Side-chain chemistry at a minibinder interface with Alistipes cytosine deaminase

A protein surface that mixes aromatic rings with charged loops poses a chemical problem: a binder must cover the rings without depriving nearby polar groups of their hydrogen bonds. The site considered here, on cytosine deaminase from Alistipes, is such a surface, and the binder is a helical miniprotein of 80 residues. All structures and binding effects described below are predicted by computation, and none has been measured.

Target sequence: MPQLRKIASNLLWTPQGWVRHPLVGLAGDGSVRSVASCPEPDRLAFVEFRAGVLVPDFPVDFRAVFERFRAAPARPLDEWLPSVVTPGRGVLVLISGLDYDSLQPTAFTRIERL

Starting binder sequence: SREEAERIGKTLLIDFTTIAEFYVRLNKDGQVTLEELREAHEESVRKLEEFVAGIDREVYEKYKRKIEEVFKKAEAAMRQ

Folding the sequences together gives this model.
């Protein structure tokens, strides 16, 4: 079956921990089909380089949910994410412009559905 | 503020350092070209201009130089 998209990024958050330099495969319906860290030298046709933090299984109403995080007292993203992610349900999002030291949003931070 | 500009600049530096490292690895298999590396460098400068230059020009110039060094090293690695 054809893979429609492969996304390379800086970080992927999962309930089991961080994946550095992930390569995530997406099906046409937006479901995550594969995750790899630090790709081996092989054919990487159709790879999108999307800088930021990937989060699987994020709520479909991701803008409203993320605005709650922005509005709440400051806390690191990875402390908050378990409260909103339900494994196996939701969409893949990219959170860009995050402060990597504090894992807190900046005025530059954006979220988008992939 | 300068502090905000520094945070954004640092994030962009980390992001594009990772991308440059991907390009060096992929070039070993002939999957990417020097032209594509140069395009990524240009995109990094466009993002610095968009998000940093309007806040603090000195911070913009600082991170532009840091990113330039990253892409210069990547280009050298790809030519070897």
């Amino acid at each position: 079956m054809p893979q429609l998209r492969k996304i390379a990024s800086n970080l992927l958050w999962t309930p089991q921990g961080w994946v550095r330099h992930p390569l995530v495969g997406l099906a046409g319906d937006g479901s995550v089909r594969s995750v790899a860290s630090c790709p081996e030298p092989d054919r990487l046709a159709f790879v999108e380089f999307r800088a930021g933090v990937l989060v699987p299984d994020f709520p479909v109403d991701f803008r409203a949910v993320f605005e709650r995080f922005r509005a709440a007292p400051a806390r690191p993203l990875d402390e908050w994410l378990p409260s909103v992610v339900t494994p196996g349900r939701g969409v893949l999002v990219l959170i860009s412009g995050l402060d990597y030291d504090s894992l807190q949003p900046t005025a530059f931070t954006r979220i988008e559905r992939l | 503020s300068r502090e905000e500009a520094e945070r954004i600049g640092k994030t962009l530096l980390i992001d594009f350092t990772t991308i440059a490292e991907f390009y060096v690895r992929l070039n070993k298999d002939g999957q990417v070209t020097l032209e594509e590396l140069r395009e990524a460098h240009e995109e990094s400068v466009r993002k610095l201009e968009e998000f940093v230059a309007g806040i603090d020009r000195e911070v913009y110039e600082k991170y532009k130089r840091k990113i330039e060094e990253v892409f210069k090293k990547a280009e050298a690695a790809m030519r070897q």

The binder lays its first helix across the site. Its Arg7, Lys10, Thr11, Ile14 and Asp15 meet the target loop from Leu98 to Asp101, while its Phe22, Tyr23 and Leu26 gather around target Phe49. Binder Ile8 and, from the second helix, Phe51 rest against target Phe108. Each variant is made from and compared with the baseline, meaning the best design so far.

Relative to the starting baseline, E4Q+L26K+F51H makes the predicted interaction weaker. Binder Leu26 and Phe51 originally cover target Phe49 and Phe108, whereas Glu4 only grazes target Ala107. The variant cannot be placed reliably, so its contacts are unknown. Lysine and histidine may be too polar for those rings, but the edits cannot be judged separately.

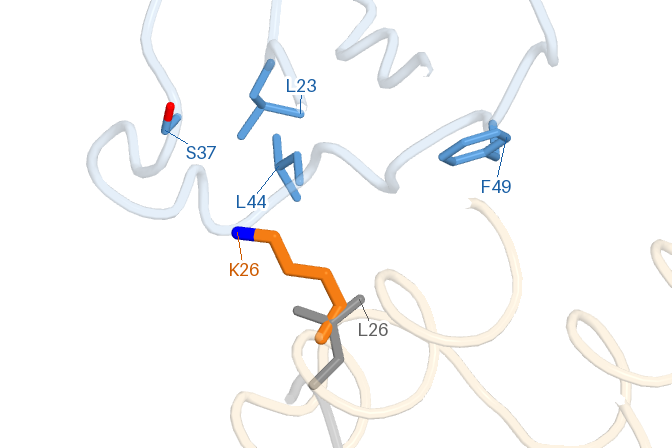
L26K is shown near target Leu23, Ser37, Leu44 and Phe49, with the old side chain in gray, the new one in orange and target residues in blue. Throughout, dashed lines are the polar contacts of just the one model drawn; only those that persist from model to model count as bonds in the text.

With E4L+F22Q+L26A, the modelled complex seems far more loosely bound. In the baseline, binder Phe22 spans target Ala8, His21, Pro39 and Phe49, and Leu26 shares the last of these. No dependable arrangement emerges for the variant, perhaps because too much nonpolar surface is removed from successive helical turns at once.

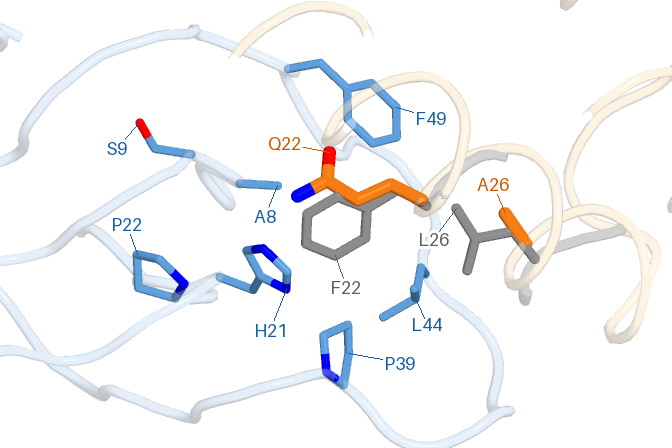
F22Q+L26A is laid onto the earlier design's pose beside target Ala8, His21, Pro39 and Phe49.

Taken together, L12M+F22T+F51V appears binding-neutral in the prediction. Of the ring's former partners, binder Thr22 keeps only target Phe49. Val51 still reaches target Phe108, and position 12 stays out of steady contact. A new hydrogen bond from binder Asp15 to target Asn10, and contact between binder Ile55 and target Phe108, may compensate. The baseline is unchanged.

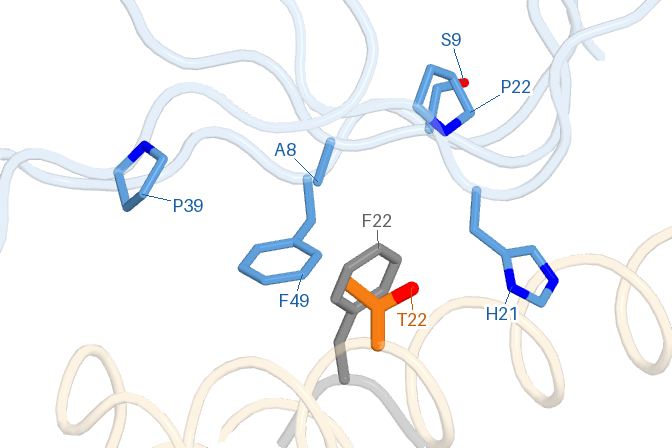
F22T is shown among target Ala8, His21, Pro39 and Phe49.

After I19Q, the binder is predicted to hold the target more tightly than the baseline does. Ile19 only brushes target Phe49 and Ala51, whereas Gln19 lies against Phe49. Binder Thr18 also gains contact with that ring, while Tyr23 and Leu26 lose it. Glutamine's longer, more flexible side chain plausibly reaches the ring while leaving its amide accessible to water. I19Q is carried forward.

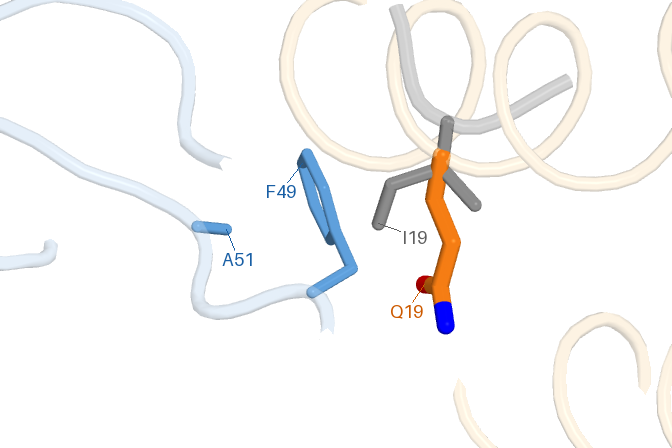
I19Q is shown beside target Phe49 and Ala51.

The R7M+R25A+D29I variant is expected to leave the binder less able to bind. Met7 improves on arginine's marginal contact with target Asp99 and adds Thr106, and Ile29 extends from target Pro41 to Leu44. Ala25, however, gives up arginine's hydrogen bond to the target Pro39 backbone and its packing against Pro39 and Pro41. That loss may outweigh the added nonpolar contact, although no edit is isolated.

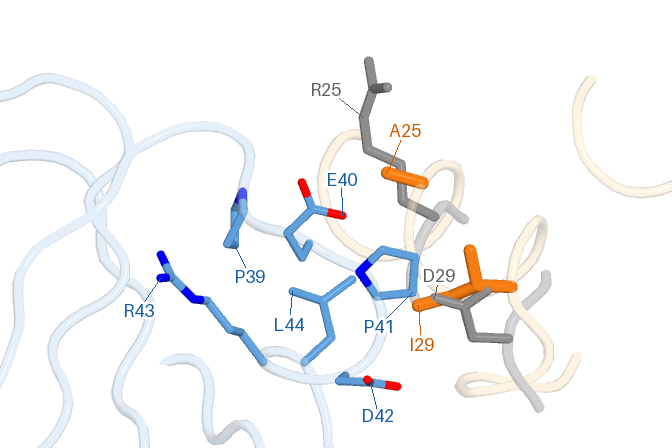
R25A+D29I is shown along the target segment from Pro39 to Leu44.

The prediction for T11W+Q19V+Q31F is that it greatly weakens binding. In the baseline, binder Thr11 and Gln31 hydrogen-bond to the target backbone at Leu98 and Asp42, and Gln19 meets target Phe49. The variant has no trustworthy placement. Tryptophan may be too large for threonine's niche, valine has less reach than glutamine, and a phenyl ring cannot replace an amide's hydrogen bond.

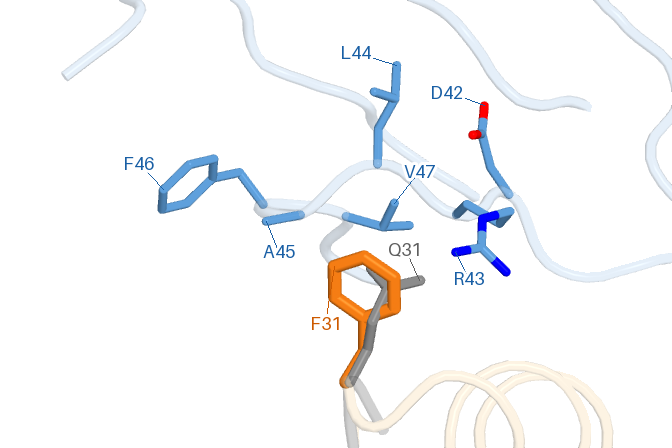
Q31F is laid onto the earlier design's pose beside target residues Asp42 to Val47.

Against the baseline, T11N makes the computed interaction neither stronger nor weaker. Threonine bonds to the target Leu98 backbone and touches Gly97 and Tyr100. Asparagine instead bonds to target Asp99 and the Tyr100 backbone, while still lying against Tyr100. One small polar residue apparently substitutes for another by finding different partners in the same loop. Thr11 is retained.

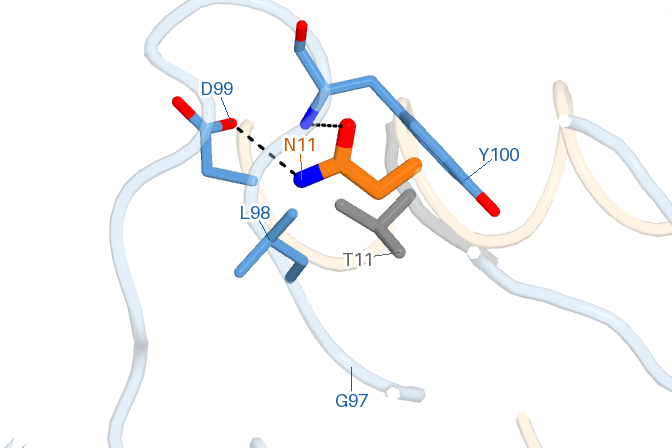
T11N is shown with target Gly97, Leu98, Asp99 and Tyr100.

With D15N+Q19R+F22M, the predicted complex seems much looser. The edits remove the charge from binder Asp15, which hydrogen-bonds to target Tyr100, and replace Gln19 and Phe22, both neighbors of target Phe49. The resulting geometry is too uncertain to show which disturbance matters most.

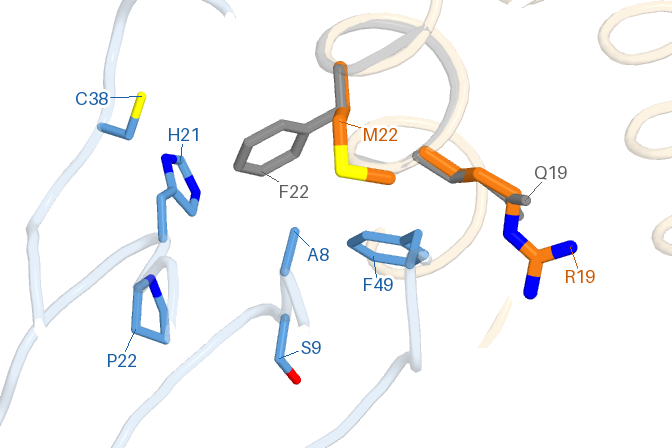
Q19R+F22M is laid onto the earlier design's pose near target Ala8, His21 and Phe49.

Taken on its own, T18F appears to disfavor binding in the model. Phenylalanine still touches target Asn10 and reaches His21, but it loses threonine's hydrogen bond to Asn10 and its contact with Phe49. Farther away, binder Gln31 releases the target Asp42 backbone. A small hydroxyl-bearing residue seems to suit this partly polar spot better than a ring.

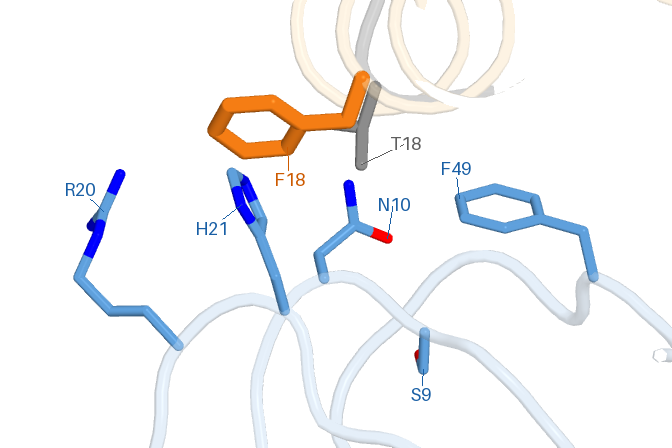
T18F is shown among target Asn10, Arg20, His21 and Phe49.

After R7L+S44G+E68R, the binder is expected to grip the target more tightly than the baseline does. Where Arg7 only skims target Asp99, Leu7 settles against Asp99 and Thr106, presumably using their carbon atoms as a packing surface. Binder positions 44 and 68, in the second and third helices, make no lasting target contact before or after, and Gln31 loses its bond to the target Asp42 backbone. Leucine offers the most visible explanation, but indirect effects of the other edits remain possible. All three enter the baseline.

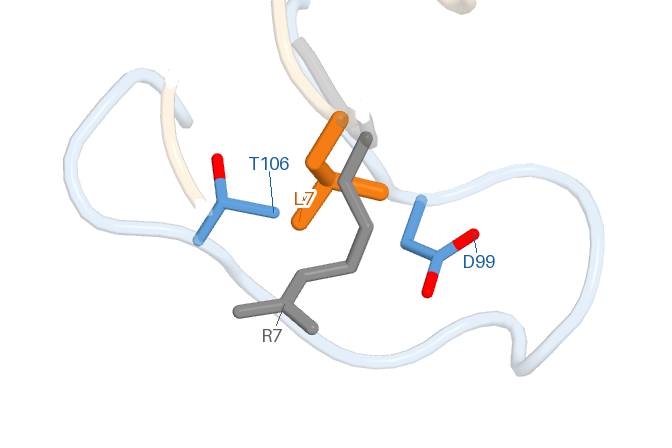
R7L is shown beside target Asp99 and Thr106.

The Q19D variant is predicted to leave the binder far less able to bind. Gln19 rests on target Phe49, whereas Asp19 hydrogen-bonds to target Asn10 and His21, with the binder sitting differently. A short, charged side chain is probably a poor partner for the ring, and new hydrogen bonds need not repay the cost of rearranging an interface.

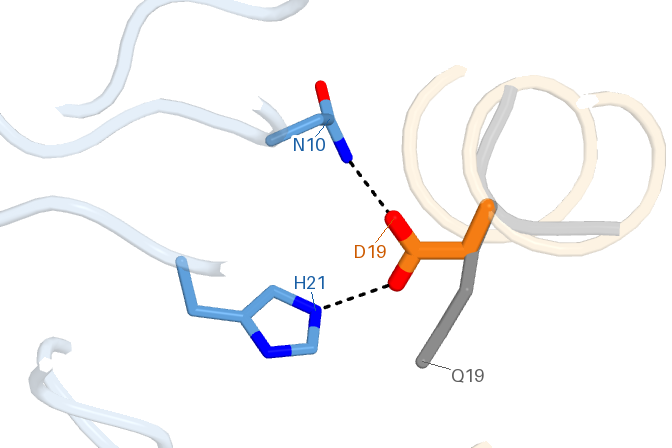
Q19D is shown with target Asn10 and His21, the earlier binder being laid onto the variant's pose.

The expectation for F51Y is that it leaves binding essentially unchanged. Either ring lies against target Phe108, and the added hydroxyl finds no steady target partner, so the contact seems to rest on nonpolar surface. The baseline keeps Phe51.

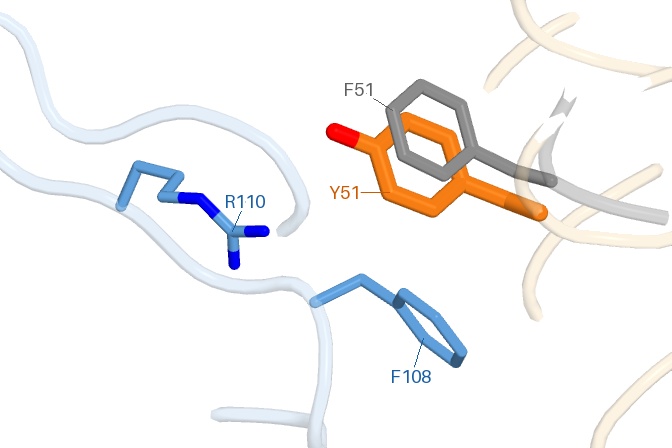
F51Y is shown near target Phe108 and Arg110.

Relative to the baseline, D15N+F22L+L26F makes the predicted interaction much weaker. Beforehand, binder Asp15 touches target Ala51 and bonds to Tyr100, Phe22 contacts target Ala8 and Val47, and Leu26 scarcely reaches Val47. No reliable complex is obtained afterward. Asparagine may accept the tyrosine's hydrogen bond less well than aspartate, but both D15N variants also replace Phe22, so the effects are confounded.

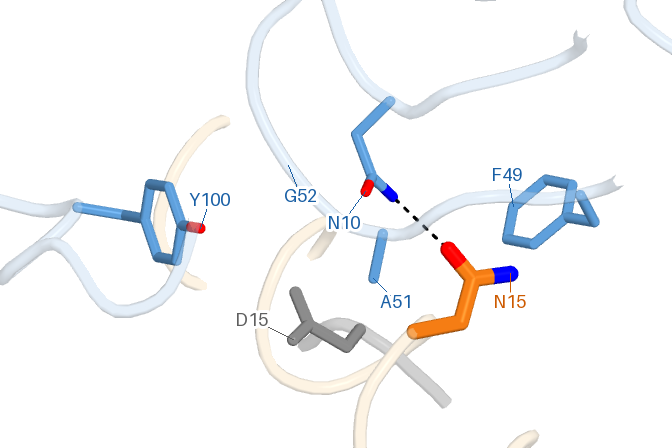
D15N is shown among target Asn10, Phe49, Ala51 and Tyr100.

With I8A+L12M+L26A, the modelled complex seems more tightly bound. Binder Ala8 preserves isoleucine's contact with target Phe108, while Met12 gives up the contact that Leu12 has with that ring in this baseline. Position 26 trades a faint touch on target Val47 for one on Pro41, and binder Phe22 regains target Phe49. Smaller flanking residues may let the helix seat better, though credit belongs to the set. All three edits are carried forward.

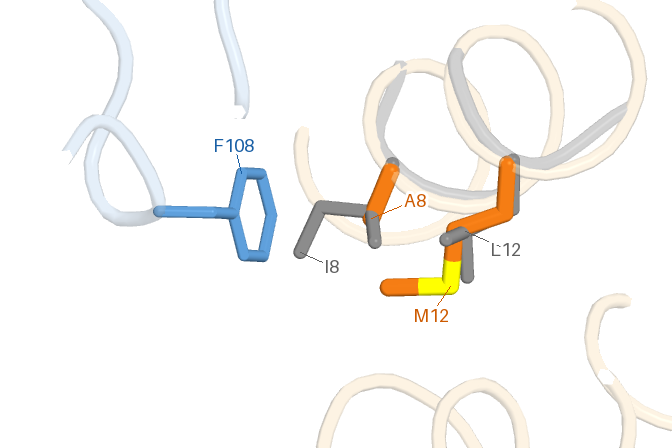
I8A+L12M is shown beside target Phe108.

By itself, R38E appears binding-neutral in the computation. Neither side chain at this position in the binder's second helix engages the target, which probably explains why reversing the charge matters so little. The edit is not retained.

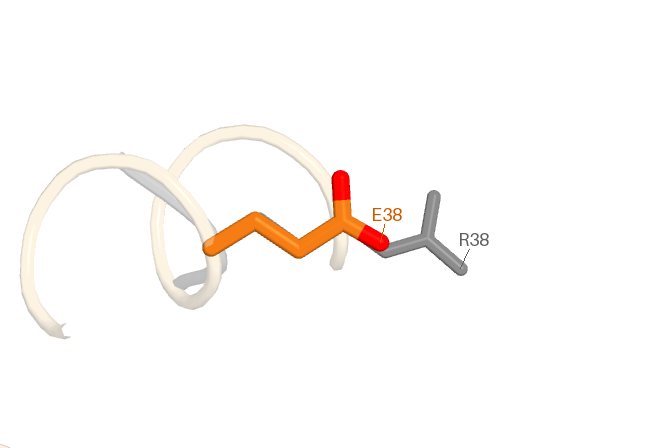
R38E is shown with no target residue close enough to be drawn.

After E4Q+F22M+F51M, the binder is predicted to hold on far more loosely than the baseline does. Binder Phe22 ordinarily contacts target Ala8, Pro41 and Phe49, while Phe51 and, marginally, Glu4 meet target Phe108. The variant's position is unresolved. Loss of the rings is an incomplete explanation, since the earlier variant with Thr22 and Val51 tolerates losing both.

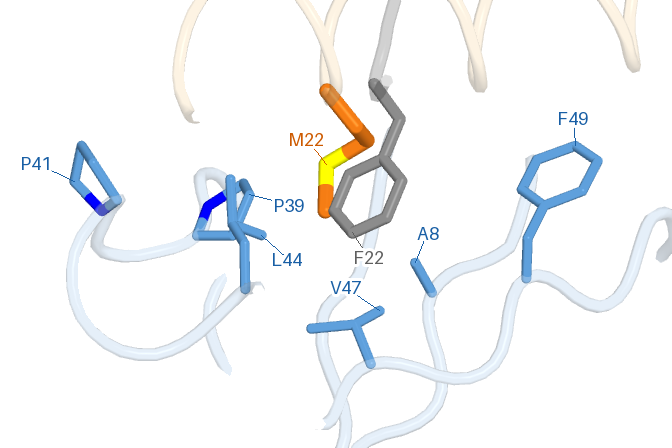
F22M is shown among target Ala8, Pro41, Val47 and Phe49.

The A53K variant is expected to leave the binder about as able to bind as before. Neither alanine nor lysine at this second-helix position has a persistent target contact, so the added charge presumably stays in water. Ala53 remains in the baseline.

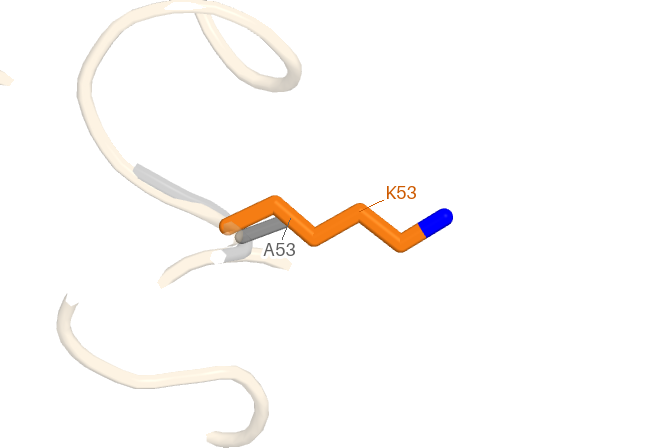
A53K is shown on the binder, with no target residue within drawing range.

The model suggests that T18Y+Q19L+A26L greatly weakens binding. Tyr18 stays beside target Asn10 and His21, but leaves Phe49 and hydrogen-bonds to Arg20 instead of Asn10. Leu19 keeps target Phe49, and Leu26 only grazes target Leu23 and Val47. The binder shifts, separating its Thr11 from the target Leu98 backbone and its Phe22 from target Phe49. Together with T18F, this points tentatively to excess bulk at position 18.

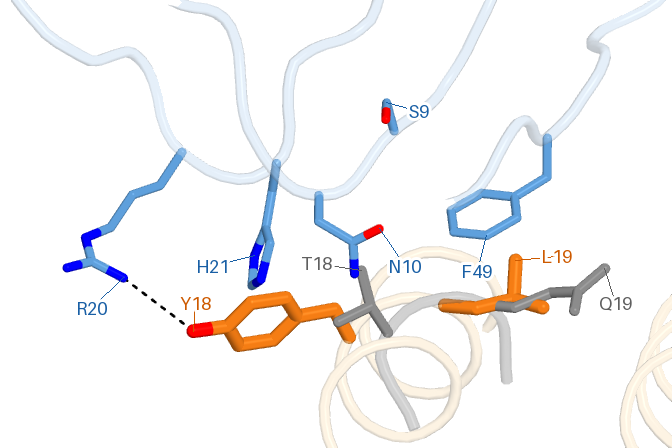
T18Y+Q19L is shown with target Asn10, Arg20, His21 and Phe49.

Compared with the baseline, Q19V+A26D+Q31M makes the computed interaction far weaker. In the baseline, binder Gln19 covers target Phe49, Ala26 lies just within reach of target Pro41, and Gln31 bonds to the target Arg43 backbone while touching Arg43 and Val47. The variant yields no credible arrangement. Both Q19V variants also remove the Gln31 amide, so either change could be responsible, as could the new charge at position 26. The baseline stands.

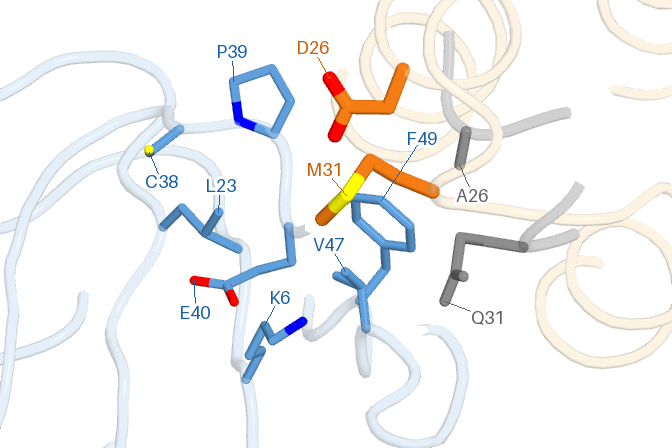
A26D+Q31M is shown near target Lys6, Leu23, Pro39, Glu40, Val47 and Phe49.

The best design overall carries R7L+I8A+L12M+I19Q+L26A+S44G+E68R. It is predicted to bind far better than the starting design, and its interface is modelled with confidence.

Final binder sequence: SREEAELAGKTMLIDFTTQAEFYVRANKDGQVTLEELREAHEEGVRKLEEFVAGIDREVYEKYKRKIREVFKKAEAAMRQ

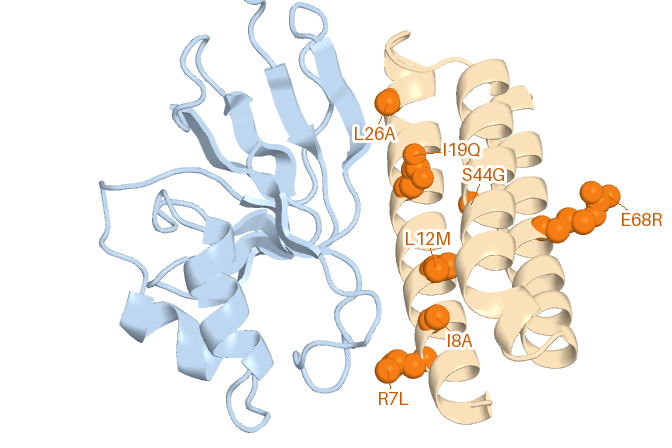
The whole final complex is shown with the target in pale blue, the binder in pale orange and the side chains that differ from the start as orange spheres.

The predictions favor a first helix with compact polar residues at its center. Binder Thr11 bonds to the target Leu98 backbone, Asp15 to target Tyr100 and Thr18 to target Asn10. Asparagine is tolerated at position 11, whereas aromatic rings at position 18 are best avoided. Alongside these, binder Lys10 forms a salt bridge with target Asp101 and Ile14 covers target Tyr100, although neither is tested by an edit. Against target Phe49, the preferred residue at binder position 19 is glutamine, and aspartate is strongly disfavored. Binder Phe22 is prudent to keep, since every variant replacing it, except the one with threonine, fares much worse, always in combination with other edits.

Toward the edges, the predictions favor leucine at binder position 7, against target Asp99 and Thr106, and alanine at positions 8 and 26, each supported only as part of a set. Binder position 51 accepts phenylalanine or tyrosine against target Phe108, and glutamine at position 31 supplies a hydrogen bond to the target backbone that nonpolar side chains cannot. Isolated charge changes away from the interface offer little. Overall, predicted binding is best served by moderate side chains that cover the target's rings while preserving the central hydrogen bonds.